The target was the N-terminal of MaoC-like dehydratase domain-containing protein from Ilumatobacter sp.

Target sequence: MGVSLADLQQMVGRPFASGAAEWAHWENWLLADCTGADPLPPGEPLAHPVAIFPLALRAAGVTIADLFQRFGVGGGGSVRLAGYSWEYHRPLLVGHAYRGSAVVRRAEPRGDIVEVEFALVLTDDDAAGHGPTATMAAIWELSGVSG

Starting binder sequence: MTAEEFIKKYDEEMGASEEEKEEIRERFDEHMEYYAPFYKALKEINPEEFKNPKKQKKGSTKLDVEYN

Predicted starting complex, target first:
Amino acid sequence: MGVSLADLQQMVGRPFASGAAEWAHWENWLLADCTGADPLPPGEPLAHPVAIFPLALRAAGVTIADLFQRFGVGGGGSVRLAGYSWEYHRPLLVGHAYRGSAVVRRAEPRGDIVEVEFALVLTDDDAAGHGPTATMAAIWELSGVSG
Amino acid sequence: MTAEEFIKKYDEEMGASEEEKEEIRERFDEHMEYYAPFYKALKEINPEEFKNPKKQKKGSTKLDVEYN
Repeated sequence: MGVSLADLQQMVGRPFASGAAEWAHWENWLLADCTGADPLPPGEPLAHPVAIFPLALRAAGVTIADLFQRFGVGGGGSVRLAGYSWEYHRPLLVGHAYRGSAVVRRAEPRGDIVEVEFALVLTDDDAAGHGPTATMAAIWELSGVSG
Repeated sequence: MTAEEFIKKYDEEMGASEEEKEEIRERFDEHMEYYAPFYKALKEINPEEFKNPKKQKKGSTKLDVEYN
């Protein structure tokens, strides 16, 4: 039994669990290598910009496997990552603790798929009242959705 | 690439503590299973915003990464 449109729409506006995470030097180096970015010097304090996705999801207490299950993977559905947007208000730092949160902003039928906007927000653990450090949104196209 | 192959490459370039190597052994396979397709897609479109970590700004890109 797969996911229904009603299931997806019930997620809208309901935050996932929150938590905290840090970005490691080995993760930073791995991202640079995998994405073809310029080589990082030893001890580089800045997290690679791509880090926001895995870091924020981990900080929000959501595994990507769990997210995909909620989107119907394994129940006859499939997902396509169709878009990715980001905004940095301050740089992300290696070894620094961040808190994360996640929410589905919308779930809209579009022909044979459902388009889902999934948002992640990172905040600095010690930057009270200054708003998010960084935000991102992913646009998922979900196939095999009932209803 | 396996976790041990990555550890060797990373250690040669950056120097890795035994604690760091153990963390890689514990987390590398799951991380790559889910995020490698995303990283590959980003590498293939080669957006300027991702090539230089010191250019941390606002942007967006289209992707085509399927998960089954």

All structures and binding outcomes described here were computed, and none was measured in an assay.

Introducing E23K+R27L+H31Y+Y35N into the binder's second helix lowered its predicted affinity. Position 23 lost its hydrogen bond to target Trp26, and position 27 its salt bridge to Glu27. Asn35 still reached Pro54 but not Phe53 or Ile64, which the larger tyrosine had covered. These losses probably outweighed the new hydrogen bonds from Tyr31 to target Glu27 and Arg58. The starting design remained the parent sequence.

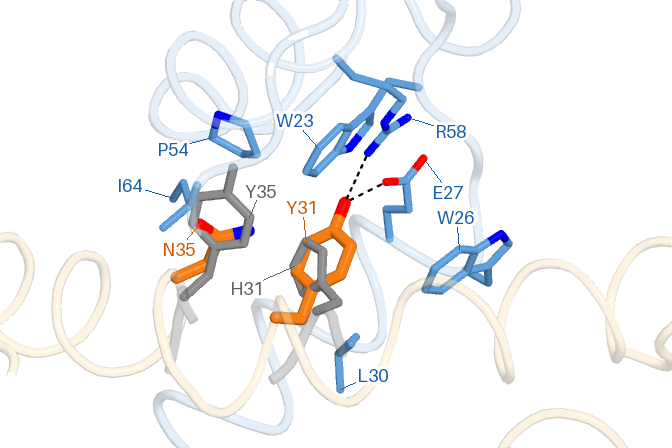
H31Y and Y35N near target Trp26, Glu27, Pro54 and Arg58, with old side chains in gray, new ones in orange and target residues in blue. Dashes in these pictures mark polar contacts in a single prediction; some don't hold up in repeat predictions, and the text doesn't count them.

Candidate I24V+Y34L+E66S+Y67F showed essentially no change in predicted affinity and was not retained. In the second helix, Val24 still met target Trp26, while Leu34 kept Ile64 but lost Ala65 and Phe68. In the second strand, Ser66 only grazed target Arg80, and Phe67 preserved the backbone hydrogen bond to Val79 and ring contacts with Phe68 and Trp140. Some trimming of these side chains thus seemed tolerable.

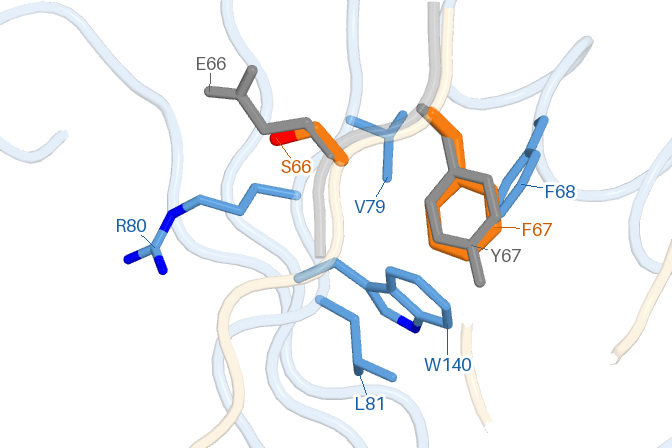
Y67F and E66S beside target Phe68, Val79, Arg80 and Trp140.

With H31Q+S60K+E66L+N68S, the binder was predicted to bind more tightly, and this candidate became the parent sequence. Gln31 exchanged the histidine's contact with target Pro54 for one with Leu30 and a hydrogen bond to Glu27, whose carboxylate suits an amide donor. On the strands, Lys60 and Leu66 lay against target Ser85 and Arg80 as their predecessors had, and terminal Ser68 remained peripheral. The new bond may have helped, but its contribution was not isolated.

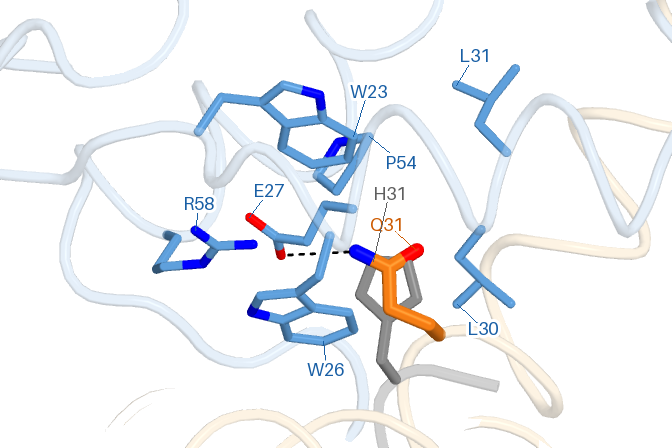
H31Q among target Trp26, Glu27, Leu30 and Pro54.

When introduced into this binder, K9Y+I24L+K58N+Y67F impaired modelled binding and was discarded. In the first helix, Tyr9 stayed against target Trp29 but could not reproduce the lysine's salt bridge to Asp33. Leu24 and Phe67 kept the existing contacts. In the first strand, Asn58 gained a hydrogen bond to the backbone of target Tyr88, while binder Lys57 lost its own. The missing charge pair was one plausible cost.

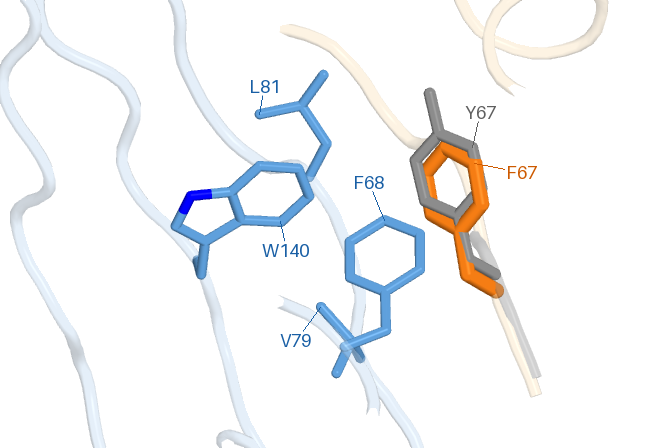
Y67F beside target Phe68, Val79 and Trp140.

Under Q31D+Y35L+P53L+T61L, the predicted interface became neither stronger nor weaker, and the parent sequence stood. Asp31 replaced the hydrogen bond to target Glu27 with a nearby like charge, and Leu35 lost Phe53 and Ile64. Conversely, Leu53 in the binder's loop shifted from target Pro49 to Trp86, and Leu61 in the first strand added contacts with Tyr84 and Trp86. Burying these aromatic rings may have offset the helical losses.

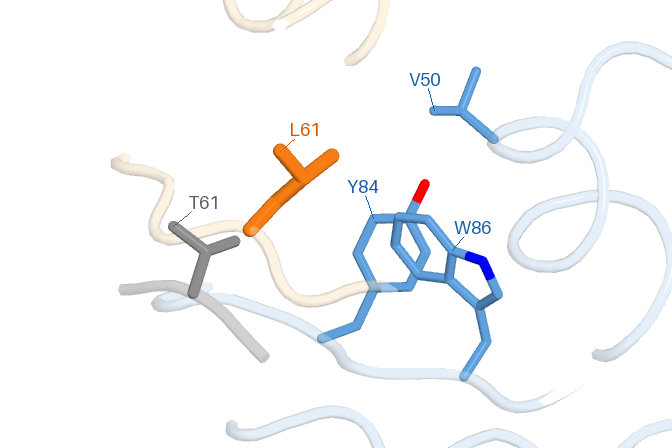
T61L beside target Val50, Tyr84 and Trp86.

The binder's taking on A36N+F38M+G59L+L63V resulted in a predicted loss of binding, so none of these replacements was kept. In the second helix, Asn36 still touched target Cys34, while flexible Met38 traded Tyr84 for Trp140. Leu59 added a contact with target Trp86, but Val63, in the loop between the strands, lost Tyr84 and a backbone hydrogen bond to Arg80. Withdrawing hydrophobic side chains from Tyr84 may have been costly.

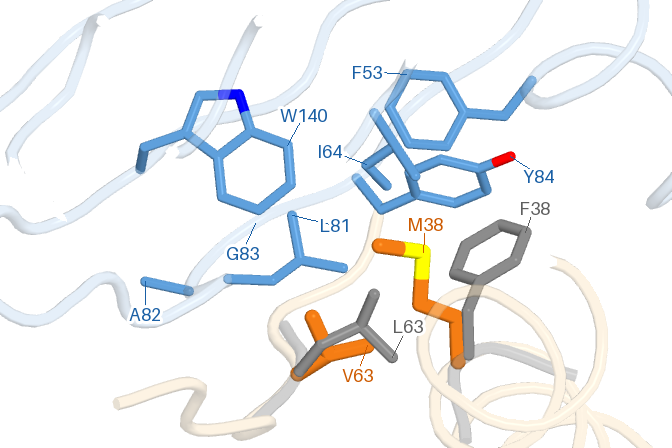
L63V and F38M around target Phe53, Leu81, Tyr84 and Trp140.

Introducing F6Y+Y34R+F38Y lowered the computed affinity, and the candidate was dropped. The added hydroxyls found partners: Tyr6, in the first helix, bonded to the backbone of target Trp26 and Leu30, and Tyr38 to Tyr84 and the Val50 backbone. However, Arg34 lost target Ala65 and Phe68, and binder Gln31 lost its bond to Glu27. The new hydrogen bonds perhaps failed to repay the cost of placing polar groups on hydrophobic surfaces.

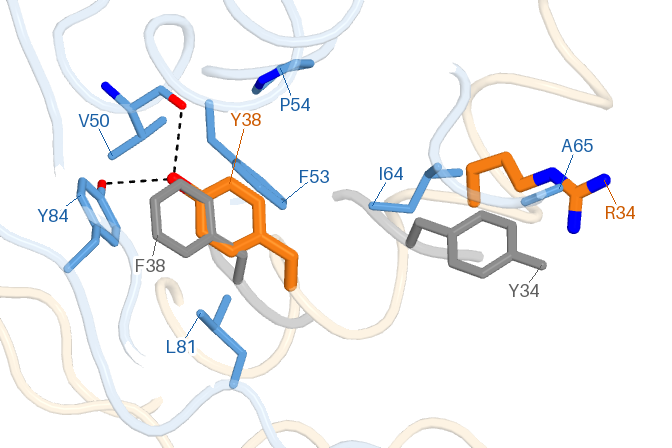
F38Y and Y34R near target Val50, Phe53, Ile64 and Tyr84.

Candidate M32Q+K54L+K60R left predicted affinity about the same and was not adopted. Polar Gln32, in the second helix, gave up the methionine's contacts with target Leu30 and Cys34. Leu54 in the loop moved from target Leu46 to Pro49 and Pro91, and Arg60 lay against Ser85 as the lysine had. Hydrophobic contact gained in one place may have balanced that lost in another.

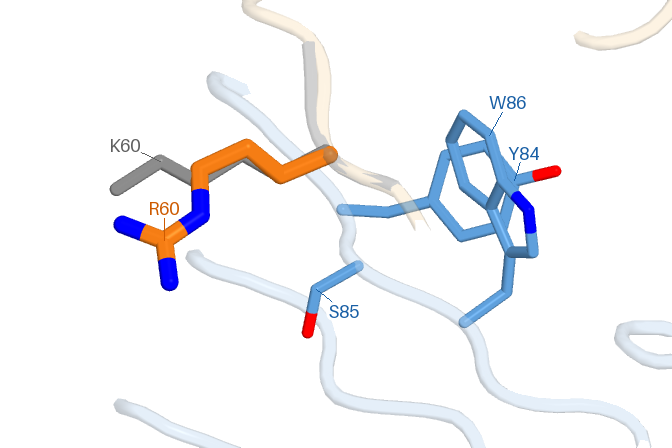
K60R beside target Tyr84, Ser85 and Trp86.

With F6Y+I24T+Q31M+F38A, the binder was predicted to bind far less tightly, and the parent sequence was unchanged. Tyr6 again bonded to the target backbone, and Thr24 still met Trp26. Met31 touched target Leu30 and Cys34 but lost the hydrogen bond to Glu27. Ala38 scarcely reached Leu81, vacating the site that phenylalanine had filled among target Phe53, Leu81 and Tyr84. The resulting cavity was a likely contributor to so large a decline.

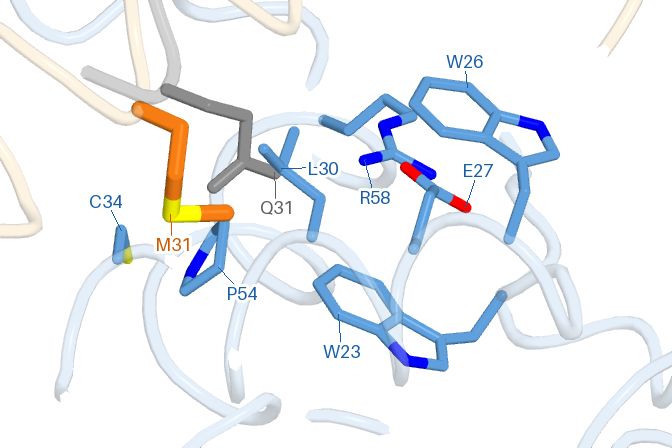
Q31M near target Glu27, Leu30 and Cys34.

In the model, F50Y+K58F+G59R impaired binding and was set aside. Phe50, in the third helix, had nestled among target Leu31, Thr35, His48 and Val50, whereas Tyr50 only brushed Pro49. Phe58 left target Glu87 and took over the backbone bond to Trp86 from position 59, while binder Lys57 and Thr61 lost their bonds to Tyr88 and Tyr84. This suggested that the first strand had slipped out of register with the target's strand.

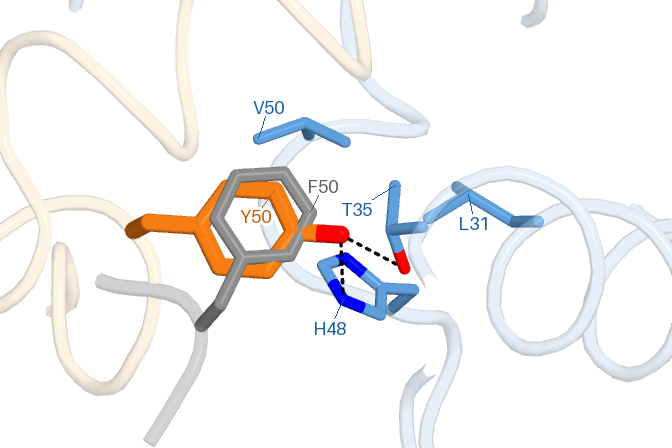
F50Y near target Leu31, Thr35, His48 and Val50.

Under Y10E+R27A+S68G, the predicted interface became weaker, and the candidate was discarded. In the first helix, Glu10 kept target Trp26 but lost Trp29, a surface better matched by an aromatic ring. Ala27 lost the salt bridge to target Glu27 and contact with Arg58, while Gly68 stayed peripheral. As with Leu27 earlier, relieving the repulsion from Arg58 apparently did not make up for the accompanying losses.

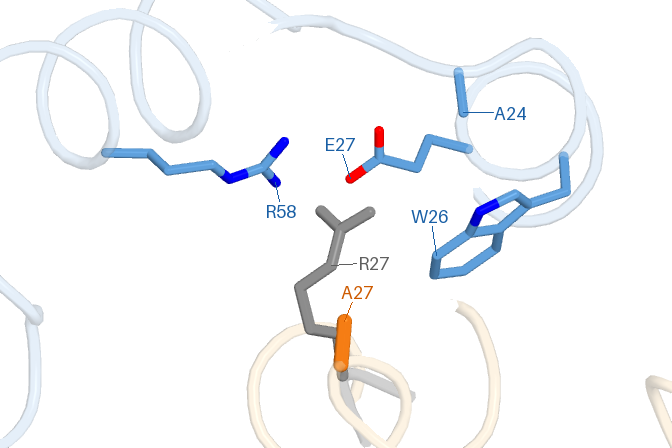
R27A beside target Trp26, Glu27 and Arg58.

Taking on Y10F+Y39F+K57I+G59F resulted in a loss of computed binding, and the parent sequence stood. Phe10 added target His25 to its tryptophan contacts, and Phe39, in the second helix, lost only Cys34. Ile57 and Phe59 kept their backbone bonds to target Tyr88 and Trp86, with Phe59 also lying against Tyr84 and Trp86. These contacts did not explain the decline, although every candidate that replaced Gly59 fared worse.

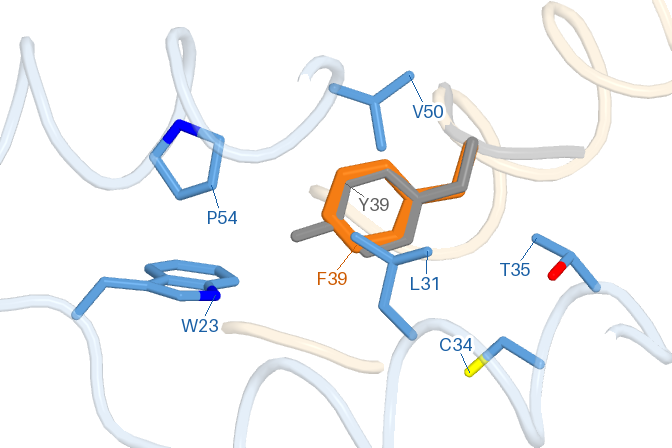
Y39F among target Leu31, Cys34, Val50 and Pro54.

Introducing Q56M+L63I+Y67D kept predicted affinity about level, and the candidate was not carried forward. In the loop, Met56 reached target Pro49 and Val50 and made a backbone bond to Trp86, where glutamine had made little contact. Ile63 kept Leu81 but lost Tyr84. Asp67 lost target Phe68 and the backbone bond to Val79, which passed to binder Ser68. The gains in the loop may have compensated for these losses.

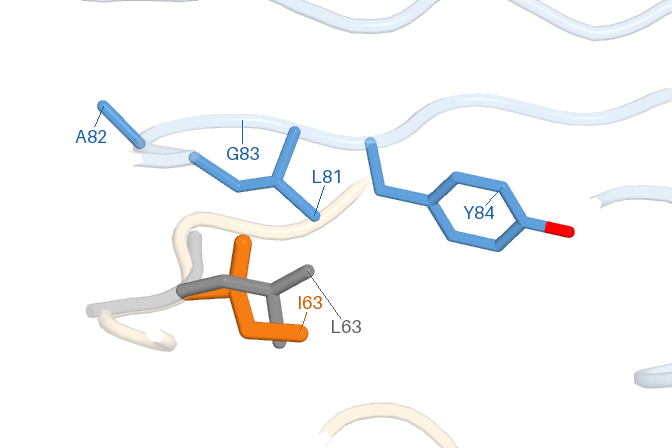
L63I beside target Leu81, Ala82, Gly83 and Tyr84.

Candidate Q31H+K43Y+E49I showed a gain in predicted affinity and became the parent sequence. The restored His31 kept the hydrogen bond to target Glu27 while fitting its ring among Trp23, Trp26, Leu30 and Pro54, a fuller engagement than in the starting design. Tyr43, in the second helix, retained contact with target Thr35 but lost the bond to its backbone. In the third helix, Ile49 settled against Pro49 and Trp86, nonpolar neighbors that glutamate had hardly engaged. Either His31 or Ile49 could have driven the gain.

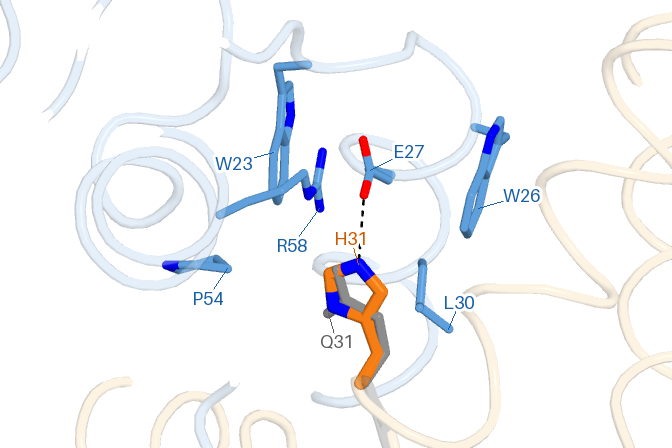
Q31H among target Trp23, Trp26, Glu27, Leu30 and Pro54.

With E23N+H31F+Y67R, the binder was expected to bind less tightly, so the candidate was dropped. Asn23 preserved the hydrogen bond to target Trp26, and Arg67 kept Phe68 and Val79 while adding Val73. Phe31, lacking a hydrogen-bond donor in its ring, lost Glu27, Trp23, Trp26 and Pro54 and rested on target Leu30 and Leu31. Aromatic character alone therefore seemed insufficient at this position.

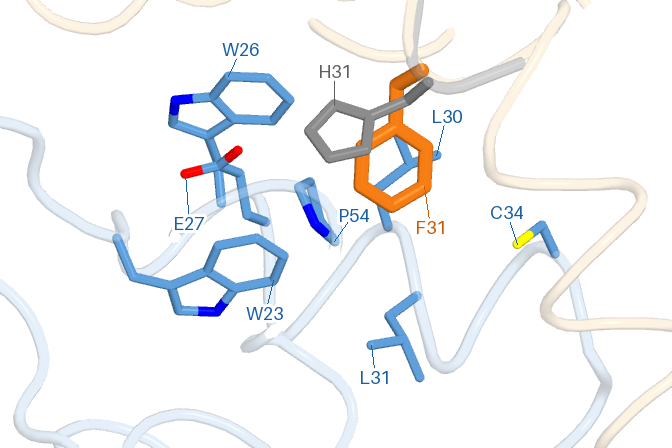
H31F near target Trp26, Glu27, Leu30 and Leu31.

When introduced into this binder, F6L+M14Q+L63K impaired predicted binding and was not retained. In the first helix, Leu6 still met target Trp29 and Leu30, while Gln14 exchanged contact with Pro42 for a hydrogen bond to His25. Lys63 lost the leucine's contacts with target Leu81 and Tyr84 and its backbone bond to Ala82. A charged side chain probably suited that hydrophobic patch poorly.

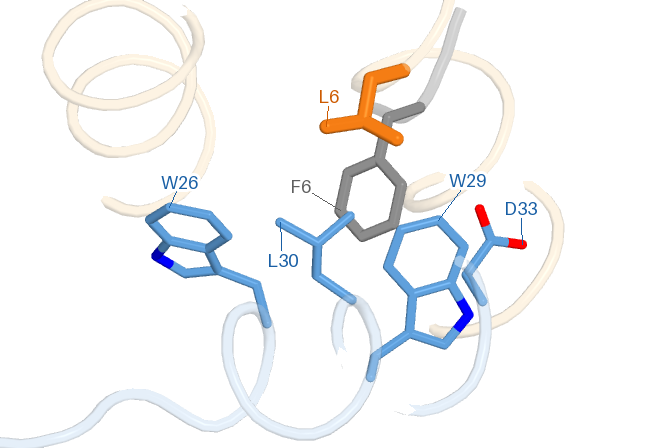
F6L beside target Trp26, Trp29 and Leu30.

The best design overall was the Q31H+K43Y+E49I candidate, which was predicted to bind better than the starting design and had a confidently modelled interface. Because position 31 had returned to histidine, its net replacements were K43Y+E49I+S60K+E66L+N68S.

Final binder sequence: MTAEEFIKKYDEEMGASEEEKEEIRERFDEHMEYYAPFYKALYEINPEIFKNPKKQKKGKTKLDVLYS

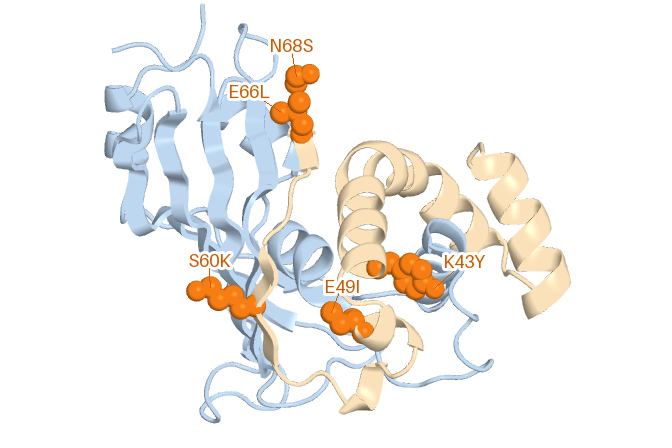
The final complex, with the target in pale blue, the binder in pale orange and side chains that differ from the start as orange spheres.

Although no replacement was tested alone, the predictions favored a binder that covered the target's hydrophobic surfaces and paired with its strand. Binder Phe6 and Tyr10 supplied rings for the surface around target Trp26, Trp29 and Leu30, flanked by salt bridges from Lys9 to Asp33 and from Arg27 to Glu27. Position 31 did best with a moderately sized hydrogen-bond donor facing target Glu27, histidine in the final design. Phenylalanine was favored at 38, against target Phe53, Leu81 and Tyr84, and at 50, against Val50, with a branched hydrophobic residue at 63 and possibly at 49. Binder residues 57 to 67 supplied backbone hydrogen bonds along target Val79 to Tyr88, with glycine preferred at 59, while side chains at 60, 66 and 67 appeared more permissive. The predictions argued against shrinking Phe38, adding hydroxyls to the interface phenylalanines, placing a charge at 63, removing the helical salt bridges or disturbing the strand register.